Engineer: An arginine on one of the target's helices meets both antibody chains. The target is the iron donor protein CyaY from unclassified Acidobacteriota, and the binder is an Fv.

Target: MTEQQFRLEAGRALGEALRALVPLAERRGFDLDLQDGVLQLVFDSPAPAKFVASPHGPARQIWISALGRTYRLAWNAEASAFALEGEALPALLERLTLDFLDRHPG

Starting design: VH: QVQLVQSGAEVKKPGSSVKVSCKASGGNFRKYGYSWVRQAPGQGLEWMGGIEPKYGLINYAQKFQGRVTITADESTSTAYMELSSLRSEDTAVYYCARDHLIEHALDFWGQGTLVTVSS VL: DIVMTQSPDSLAVSLGERATINCKSSQSLYFSLQGKNLLAWYQQKPGQPPKLLIYWASTRASGVPDRFSGSGSGTDFTLTISSLQAEDVAVYYCQQSVRLLWTFGQGTKVEIK

This is the structural model for those sequences.
Amino acid sequence: MTEQQFRLEAGRALGEALRALVPLAERRGFDLDLQDGVLQLVFDSPAPAKFVASPHGPARQIWISALGRTYRLAWNAEASAFALEGEALPALLERLTLDFLDRHPG
Amino acid sequence: QVQLVQSGAEVKKPGSSVKVSCKASGGNFRKYGYSWVRQAPGQGLEWMGGIEPKYGLINYAQKFQGRVTITADESTSTAYMELSSLRSEDTAVYYCARDHLIEHALDFWGQGTLVTVSS
Amino acid sequence: DIVMTQSPDSLAVSLGERATINCKSSQSLYFSLQGKNLLAWYQQKPGQPPKLLIYWASTRASGVPDRFSGSGSGTDFTLTISSLQAEDVAVYYCQQSVRLLWTFGQGTKVEIK
Repeated sequence: MTEQQFRLEAGRALGEALRALVPLAERRGFDLDLQDGVLQLVFDSPAPAKFVASPHGPARQIWISALGRTYRLAWNAEASAFALEGEALPALLERLTLDFLDRHPG
Repeated sequence: QVQLVQSGAEVKKPGSSVKVSCKASGGNFRKYGYSWVRQAPGQGLEWMGGIEPKYGLINYAQKFQGRVTITADESTSTAYMELSSLRSEDTAVYYCARDHLIEHALDFWGQGTLVTVSS
Repeated sequence: DIVMTQSPDSLAVSLGERATINCKSSQSLYFSLQGKNLLAWYQQKPGQPPKLLIYWASTRASGVPDRFSGSGSGTDFTLTISSLQAEDVAVYYCQQSVRLLWTFGQGTKVEIK
């Protein structure tokens, strides 16, 4: 995938992920922010935390930083999605979010 | 209730620009997205782009990339679309429509703005 | 981009009869995070802006008569008008919102036979 194709698909994927997560954010009460191509999920509860998803041009990947770990999502042309082990960006962010929110909710 | 009121019809020369406004009322402006959809005479609907003011997310259809600029002013609850380098094939009715971010549908539409491009 | 193809391009139906409009997408519209197909139907009467009829493939928007129903999943969707009324003369559009370049079908014109 070319640099130009990567910029277009990464921007699209991050915007789609934000839009996909709006219902969860409203239901569970966390913030979404997409600034300069960097998607952030910001939590106050159960504890202060931030998940960051951003494009990594050299690797042609989207990288997620969450809970002390990094997840590196490569482009899957057949699925037209950035994915890690078959899990696309929106689904992975949802799973990480629910795992975090369900750890001692309250 | 919810209303989207657009600016009036415009007649433009080729090579110029047009900026159409869309004032939203009856709801929380930040809670929704705003899309621009055009319809040439006798033709179907064509999505041009949209903005989600709360998130600063702006997307353009590839066909219009480089010619269209979509902005929003939260203080006036107004979305804007500017189309530059106008050509005769840009003659169309331009609609703004409110994007419901949970339903994923355009739930309210403005009255439309006729833009006529002629020499 | 997801291509949306409607059939037929035009349809003439007698008053009180059933009108059926098909919409096919080039990719699945199923959105697993919400468990919904992100397919909407719009009605555009002559000289008016479009109006939302159906969202999530099968949910009627507020104020839409129950003679309008949507069905289908994945790539194949249907709008049904169970008993066509004179005020239903319009062009109908399907639209996908699963990929960020929102795309419409080409439209189906419904007329009284």

What surrounds that arginine?

Analyst: R19 forms salt bridges with VH E52 and VH D99 and lies against VH H104 and VL W102. Binder residues carry VH or VL, all others are the target's, and numbering is sequential along each chain. Every structure and outcome here is a computed prediction, untested by experiment.

Engineer: VH H104 also hydrogen-bonds to R19. Is VH H104F predicted to bind better, worse or the same?

Analyst: Better, so it becomes the baseline. Phenylalanine loses the hydrogen bond but covers both R19 and P23, whose hydrocarbon surfaces probably suit a nonpolar ring.

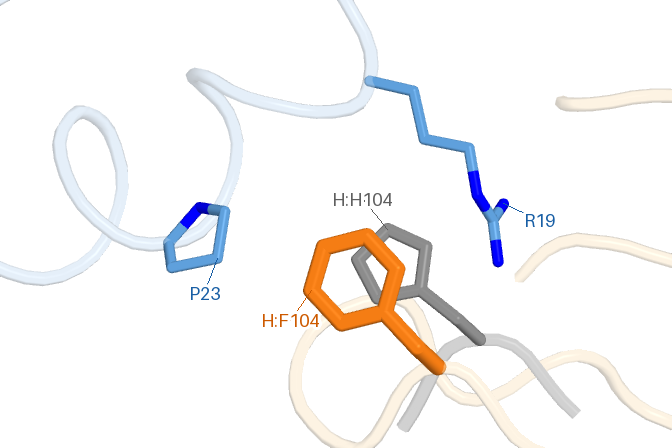
VH H104F beside R19 and P23, with the old side chain gray, the new one orange and target residues blue. In every panel, a dashed line is a polar contact in that particular model; the text goes by what most predictions agree on, which may be fewer bonds.

Engineer: VL Q34, in CDR-L1, touches P23 and hydrogen-bonds to the A20 backbone. What does VL Q34E do to predicted affinity?

Analyst: It raises it, and the mutation stays. Glutamate trades the hydrogen bond for a salt bridge with R27, which may outweigh repulsion from nearby E94. VH I102 also gains contact with E26.

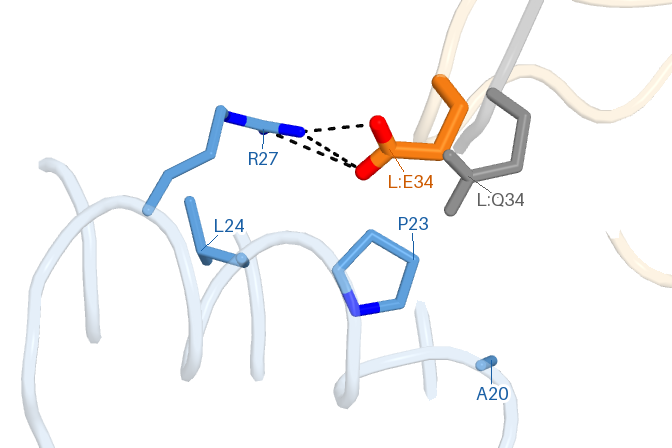
VL Q34E with A20, P23, L24 and R27.

Engineer: VH Y55, in CDR-H2, rests on L18, V22 and L32 and hydrogen-bonds to E26. Is VH Y55Q expected to bind worse?

Analyst: Yes, worse. Glutamine gains a backbone hydrogen bond with L34 but loses V22 and E26. Its amide likely suits this hydrophobic patch poorly.

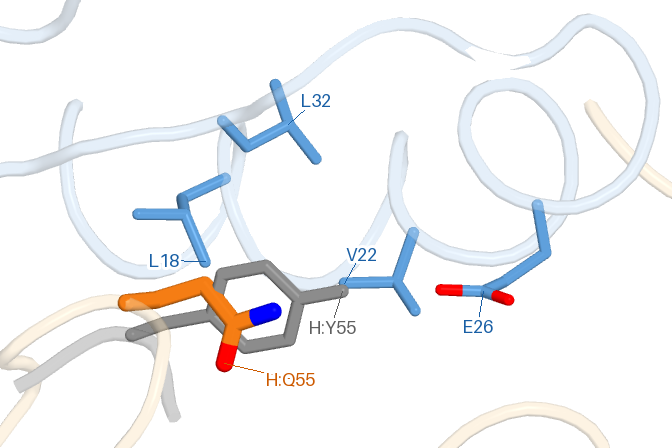
VH Y55Q with L18, V22, E26 and L32.

Engineer: VL F31 contacts A20, and VL W102 contacts R19. How does VL F31M with VL W102L compare in predicted binding?

Analyst: Better, and both join the baseline. Methionine keeps A20, while leucine only grazes R19. Elsewhere VH Y55 gains a backbone hydrogen bond with L34, VH L57 reaches R19, and VL D1 pairs with R12. Smaller side chains may let the binder settle differently, but neither mutation can be credited alone.

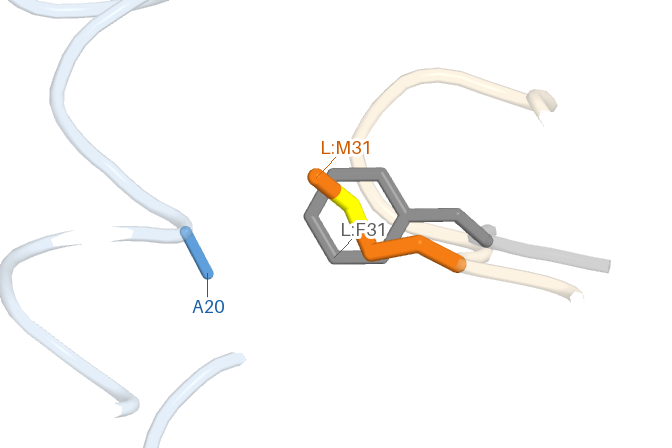
VL F31M beside A20.

Engineer: VH E52 pairs with R19, and VH I102 lies over V22, P23 and E26. What do VH E52M and VH I102T do to modelled affinity?

Analyst: Nothing meaningful, so the baseline stands. Methionine touches R19 without a salt bridge, threonine keeps only P23, and several CDR-H2 contacts disappear. VH L101 gains packing and a backbone hydrogen bond with R19, perhaps compensating.

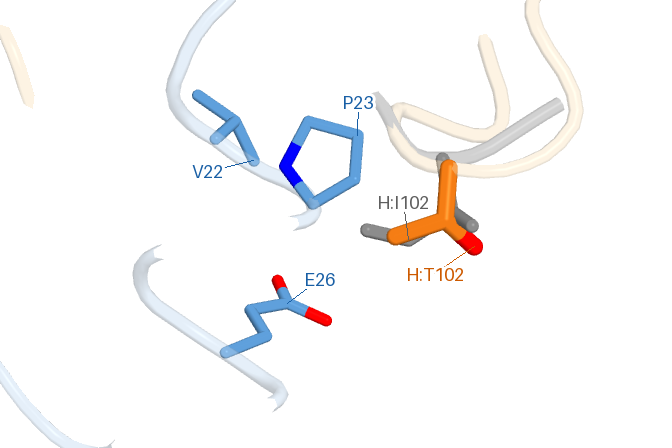
VH I102T with V22, P23 and E26.

Engineer: VH F104 covers R19 and P23, while VL L101 grazes R12. Does predicted binding suffer with VH F104E and VL L101D?

Analyst: Yes, greatly. Both acids hardly touch the target, VH I102 loses V22 and P23, and VH Y55 loses its bond to L34. Lost nonpolar packing is a plausible cause, though the mutations' effects can't be separated.

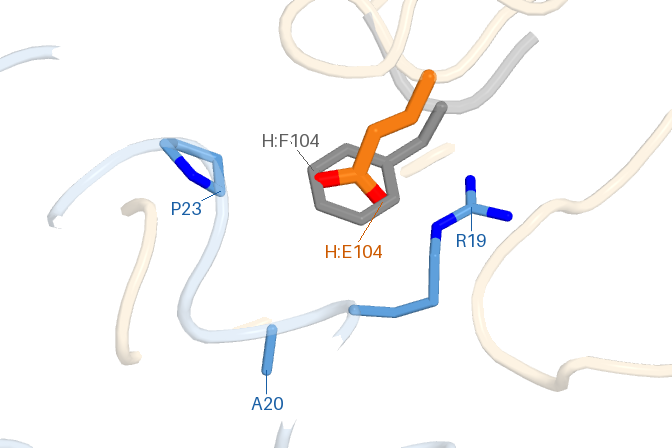
VH F104E with R19, A20 and P23.

Engineer: VH Y55 now has its hydrophobic patch plus the L34 backbone bond. Is VH Y55M predicted better, worse or the same?

Analyst: The same, so tyrosine stays. Methionine preserves those contacts, although the salt bridge from VH K54 to E26 goes. Alongside the glutamine result, this suggests hydrophobic coverage matters more than aromaticity.

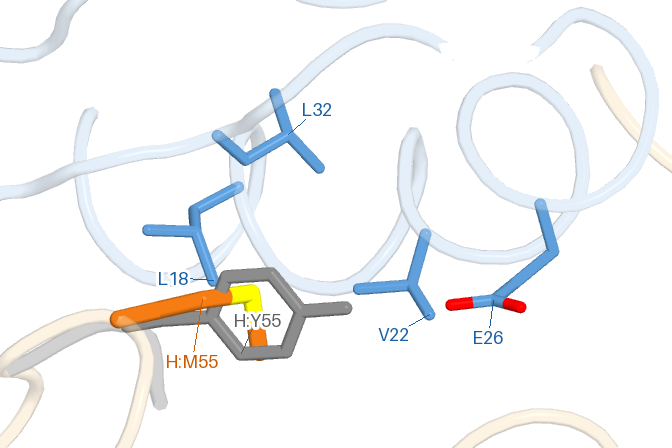
VH Y55M with L18, V22, E26 and L32.

Engineer: VL L101, in CDR-L3, only brushes R12. What does VL L101F do to computed affinity?

Analyst: It holds steady, and leucine remains. The ring does lie against R12, but that added contact apparently contributes little.

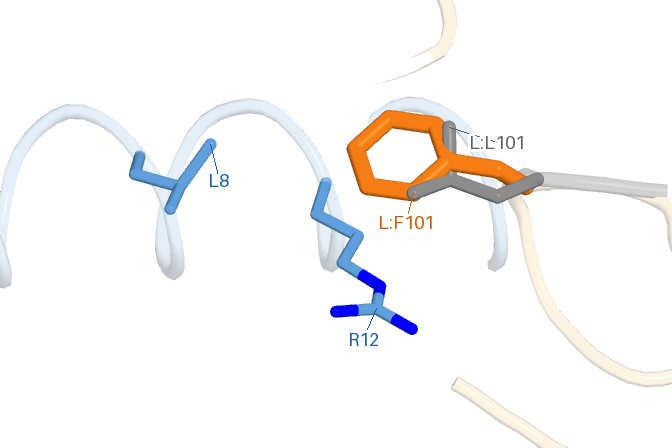
VL L101F with L8 and R12.

Engineer: VL L33 nestles among A20, L21, P90 and E94. Is VL L33I expected to bind worse?

Analyst: Yes, worse. Isoleucine loses L21 and keeps the rest. Branching next to the backbone may fit this spot less well.

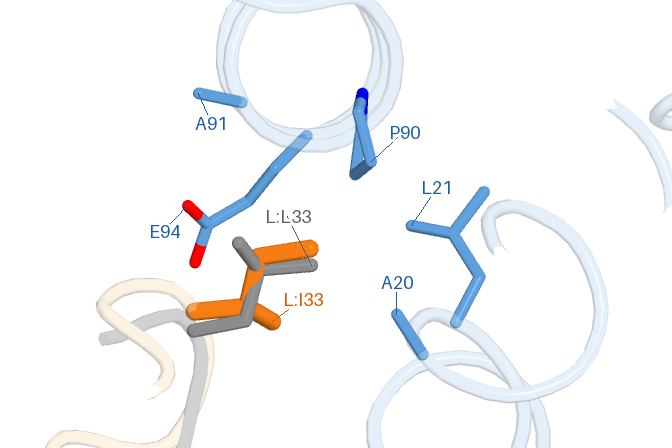
VL L33I with A20, L21, P90, A91 and E94.

Engineer: Take that same leucine and VL V98, which skims E16. How does VL L33F with VL V98K compare in predicted binding?

Analyst: Worse. Phenylalanine retains only A20 and E94, and lysine finds no stable partner, though VL R99 gains a hydrogen bond to the S80 backbone. The ring may be too bulky, but either mutation could be responsible.

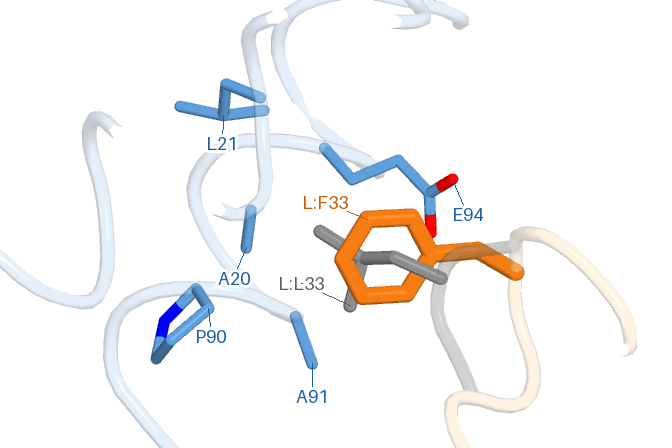
VL L33F with A20, L21, P90, A91 and E94.

Engineer: VH G56 lies just within reach of L34 and Q35. What does VH G56S do to predicted affinity?

Analyst: Nothing meaningful, so glycine stays. Serine hydrogen-bonds to D33 and touches Q35, perhaps merely replacing interactions with water.

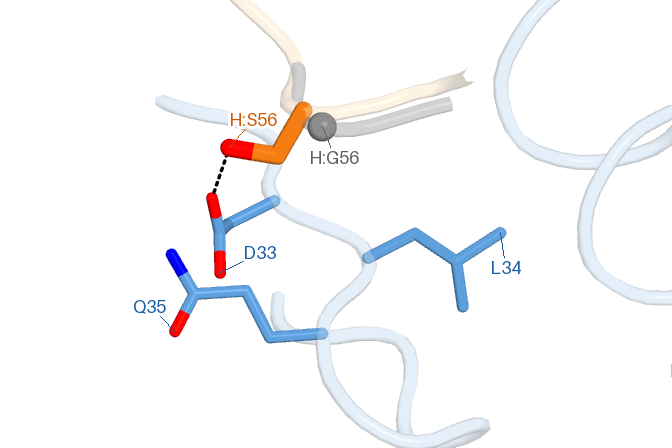
VH G56S with D33, L34 and Q35.

Engineer: VH K54 pairs with E26. VL L100 sits against G15, E16 and R19, with a backbone hydrogen bond to E16. Are VH K54I and VL L100Q expected to weaken binding?

Analyst: Yes, severely. No reliable bound arrangement emerges, so new contacts can't be described. Other variants lose the E26 salt bridge without a predicted penalty, which casts suspicion on the leucine change without isolating it.

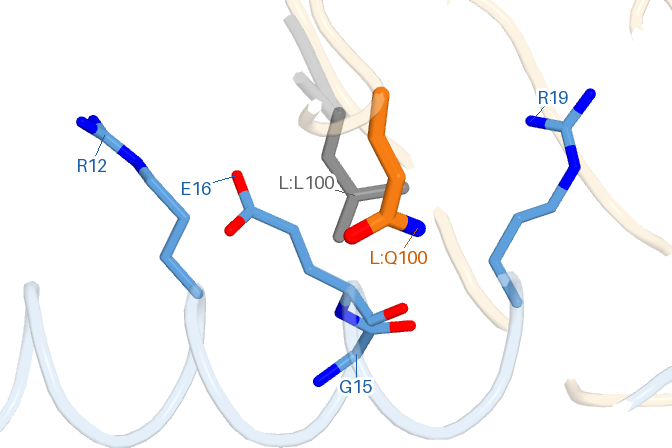
VL L100Q with R12, G15, E16 and R19.

Engineer: VL E34 touches P23 and pairs with R27, and VL L100 sits as before. Is VL E34F with VL L100F predicted better, worse or the same?

Analyst: Far worse. VL F34 keeps P23 but loses the salt bridge. VL F100 makes backbone hydrogen bonds to R12 and E16 but loses G15, and VH L57 leaves R19. Leucine may fit the flat spot over that glycine better, though both mutations could contribute.

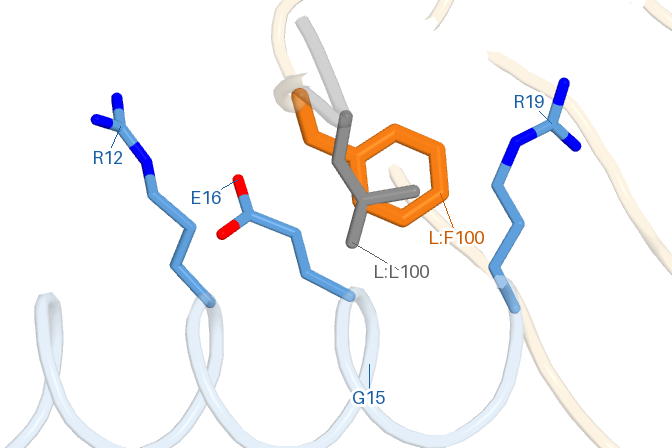
VL L100F with R12, G15, E16 and R19.

Engineer: Back to VH F104, over R19 and P23. What does VH F104Y do to modelled affinity?

Analyst: It holds steady, so phenylalanine stays. Tyrosine keeps the packing and adds hydrogen bonds to the R19 and A20 backbone. These may only repay the cost of taking its hydroxyl out of water.

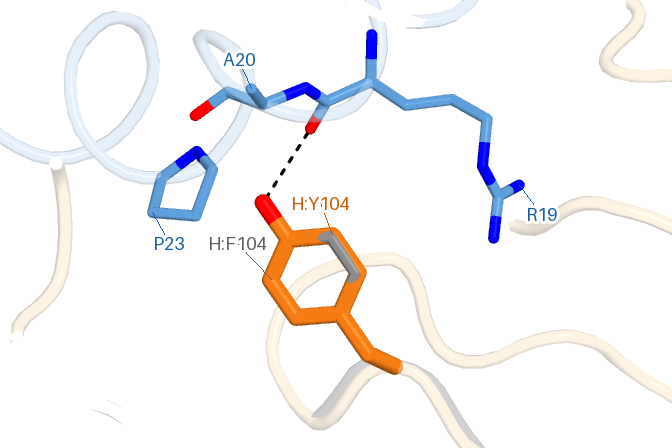
VH F104Y with R19, A20 and P23.

Engineer: VH I102 covers V22, P23 and E26, and VL E34 pairs with R27. Is VH I102L with VL E34Q expected to bind worse?

Analyst: No, about equally, and neither is kept. Leucine covers the same residues, glutamine regains the A20 backbone bond in place of the salt bridge, and VL L33 loses L21. Glutamate's earlier advantage may therefore depend on context, or the leucine may offset its loss.

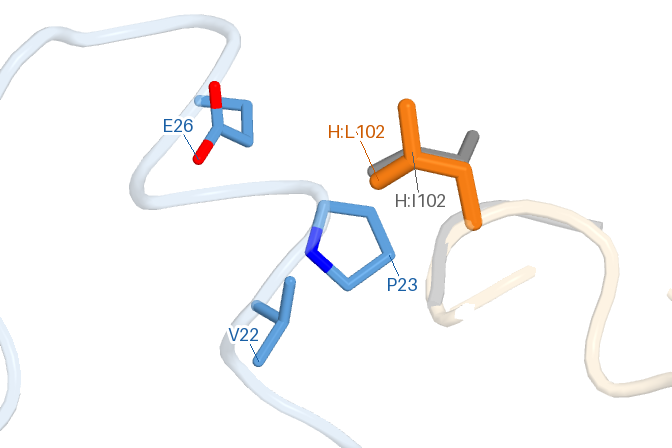
VH I102L with V22, P23 and E26.

Engineer: Starting again from VH I102 on V22, P23 and E26, how does VH I102R compare in predicted binding?

Analyst: About the same, so isoleucine remains. Arginine only grazes P23 and E26, and VH K54 loses its salt bridge. Packing here seems dispensable.

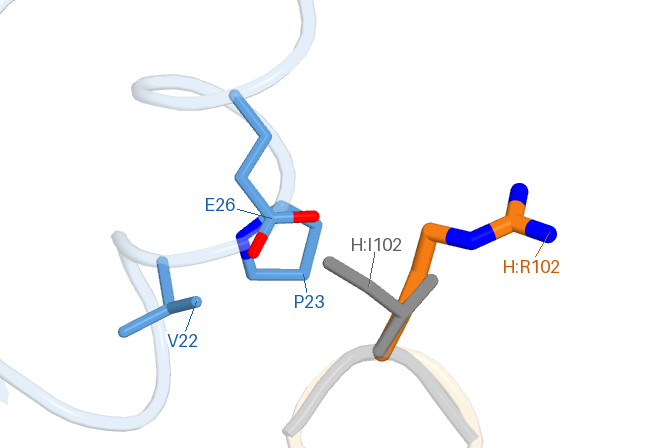
VH I102R with V22, P23 and E26.

Engineer: VL L33 still contacts A20, L21, P90 and E94. What does VL L33Q do to predicted affinity?

Analyst: Nothing meaningful, and leucine stays. Glutamine keeps only E94 yet fares better than isoleucine, which the contacts don't explain.

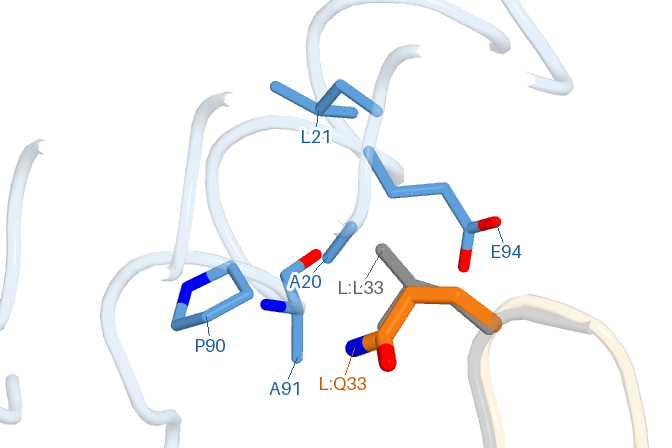
VL L33Q with A20, L21, P90, A91 and E94.

Engineer: Which design is best overall?

Analyst: The one carrying VH H104F, VL Q34E, VL F31M and VL W102L. It is predicted to bind far better than the start, with a confidently modelled interface.

Final design: VH: QVQLVQSGAEVKKPGSSVKVSCKASGGNFRKYGYSWVRQAPGQGLEWMGGIEPKYGLINYAQKFQGRVTITADESTSTAYMELSSLRSEDTAVYYCARDHLIEFALDFWGQGTLVTVSS VL: DIVMTQSPDSLAVSLGERATINCKSSQSLYMSLEGKNLLAWYQQKPGQPPKLLIYWASTRASGVPDRFSGSGSGTDFTLTISSLQAEDVAVYYCQQSVRLLLTFGQGTKVEIK

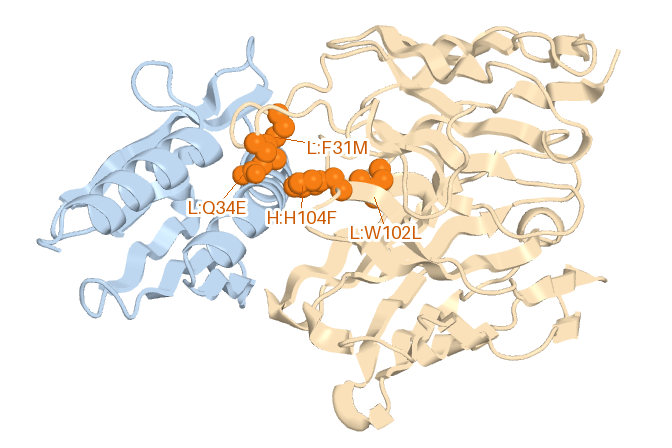
The final complex, target pale blue and binder pale orange, with side chains that differ from the start as orange spheres.

Engineer: What does this target want from a binder?

Analyst: The predictions favor nonpolar coverage of the helix around R19: phenylalanine or tyrosine at VH 104 over R19 and P23, tyrosine or methionine at VH 55 over L18, V22 and L32, and probably leucine at VL 100 over G15. Methionine at VL 31 and leucine at VL 102 are favored as a pair. VH E52 and VH D99 match R19's charge, though the former may be replaceable, and glutamate at VL 34 suits R27 without appearing essential. VH 102 is tolerant, VL 33 accepts leucine or glutamine, and extra contacts from VH 56 or VL 101 add little.

The predictions argue against glutamine at VH 55 and isoleucine at VL 33. On evidence from paired mutations only, they also disfavor acids at VH 104 and VL 101, phenylalanine at VL 33, and glutamine or phenylalanine at VL 100.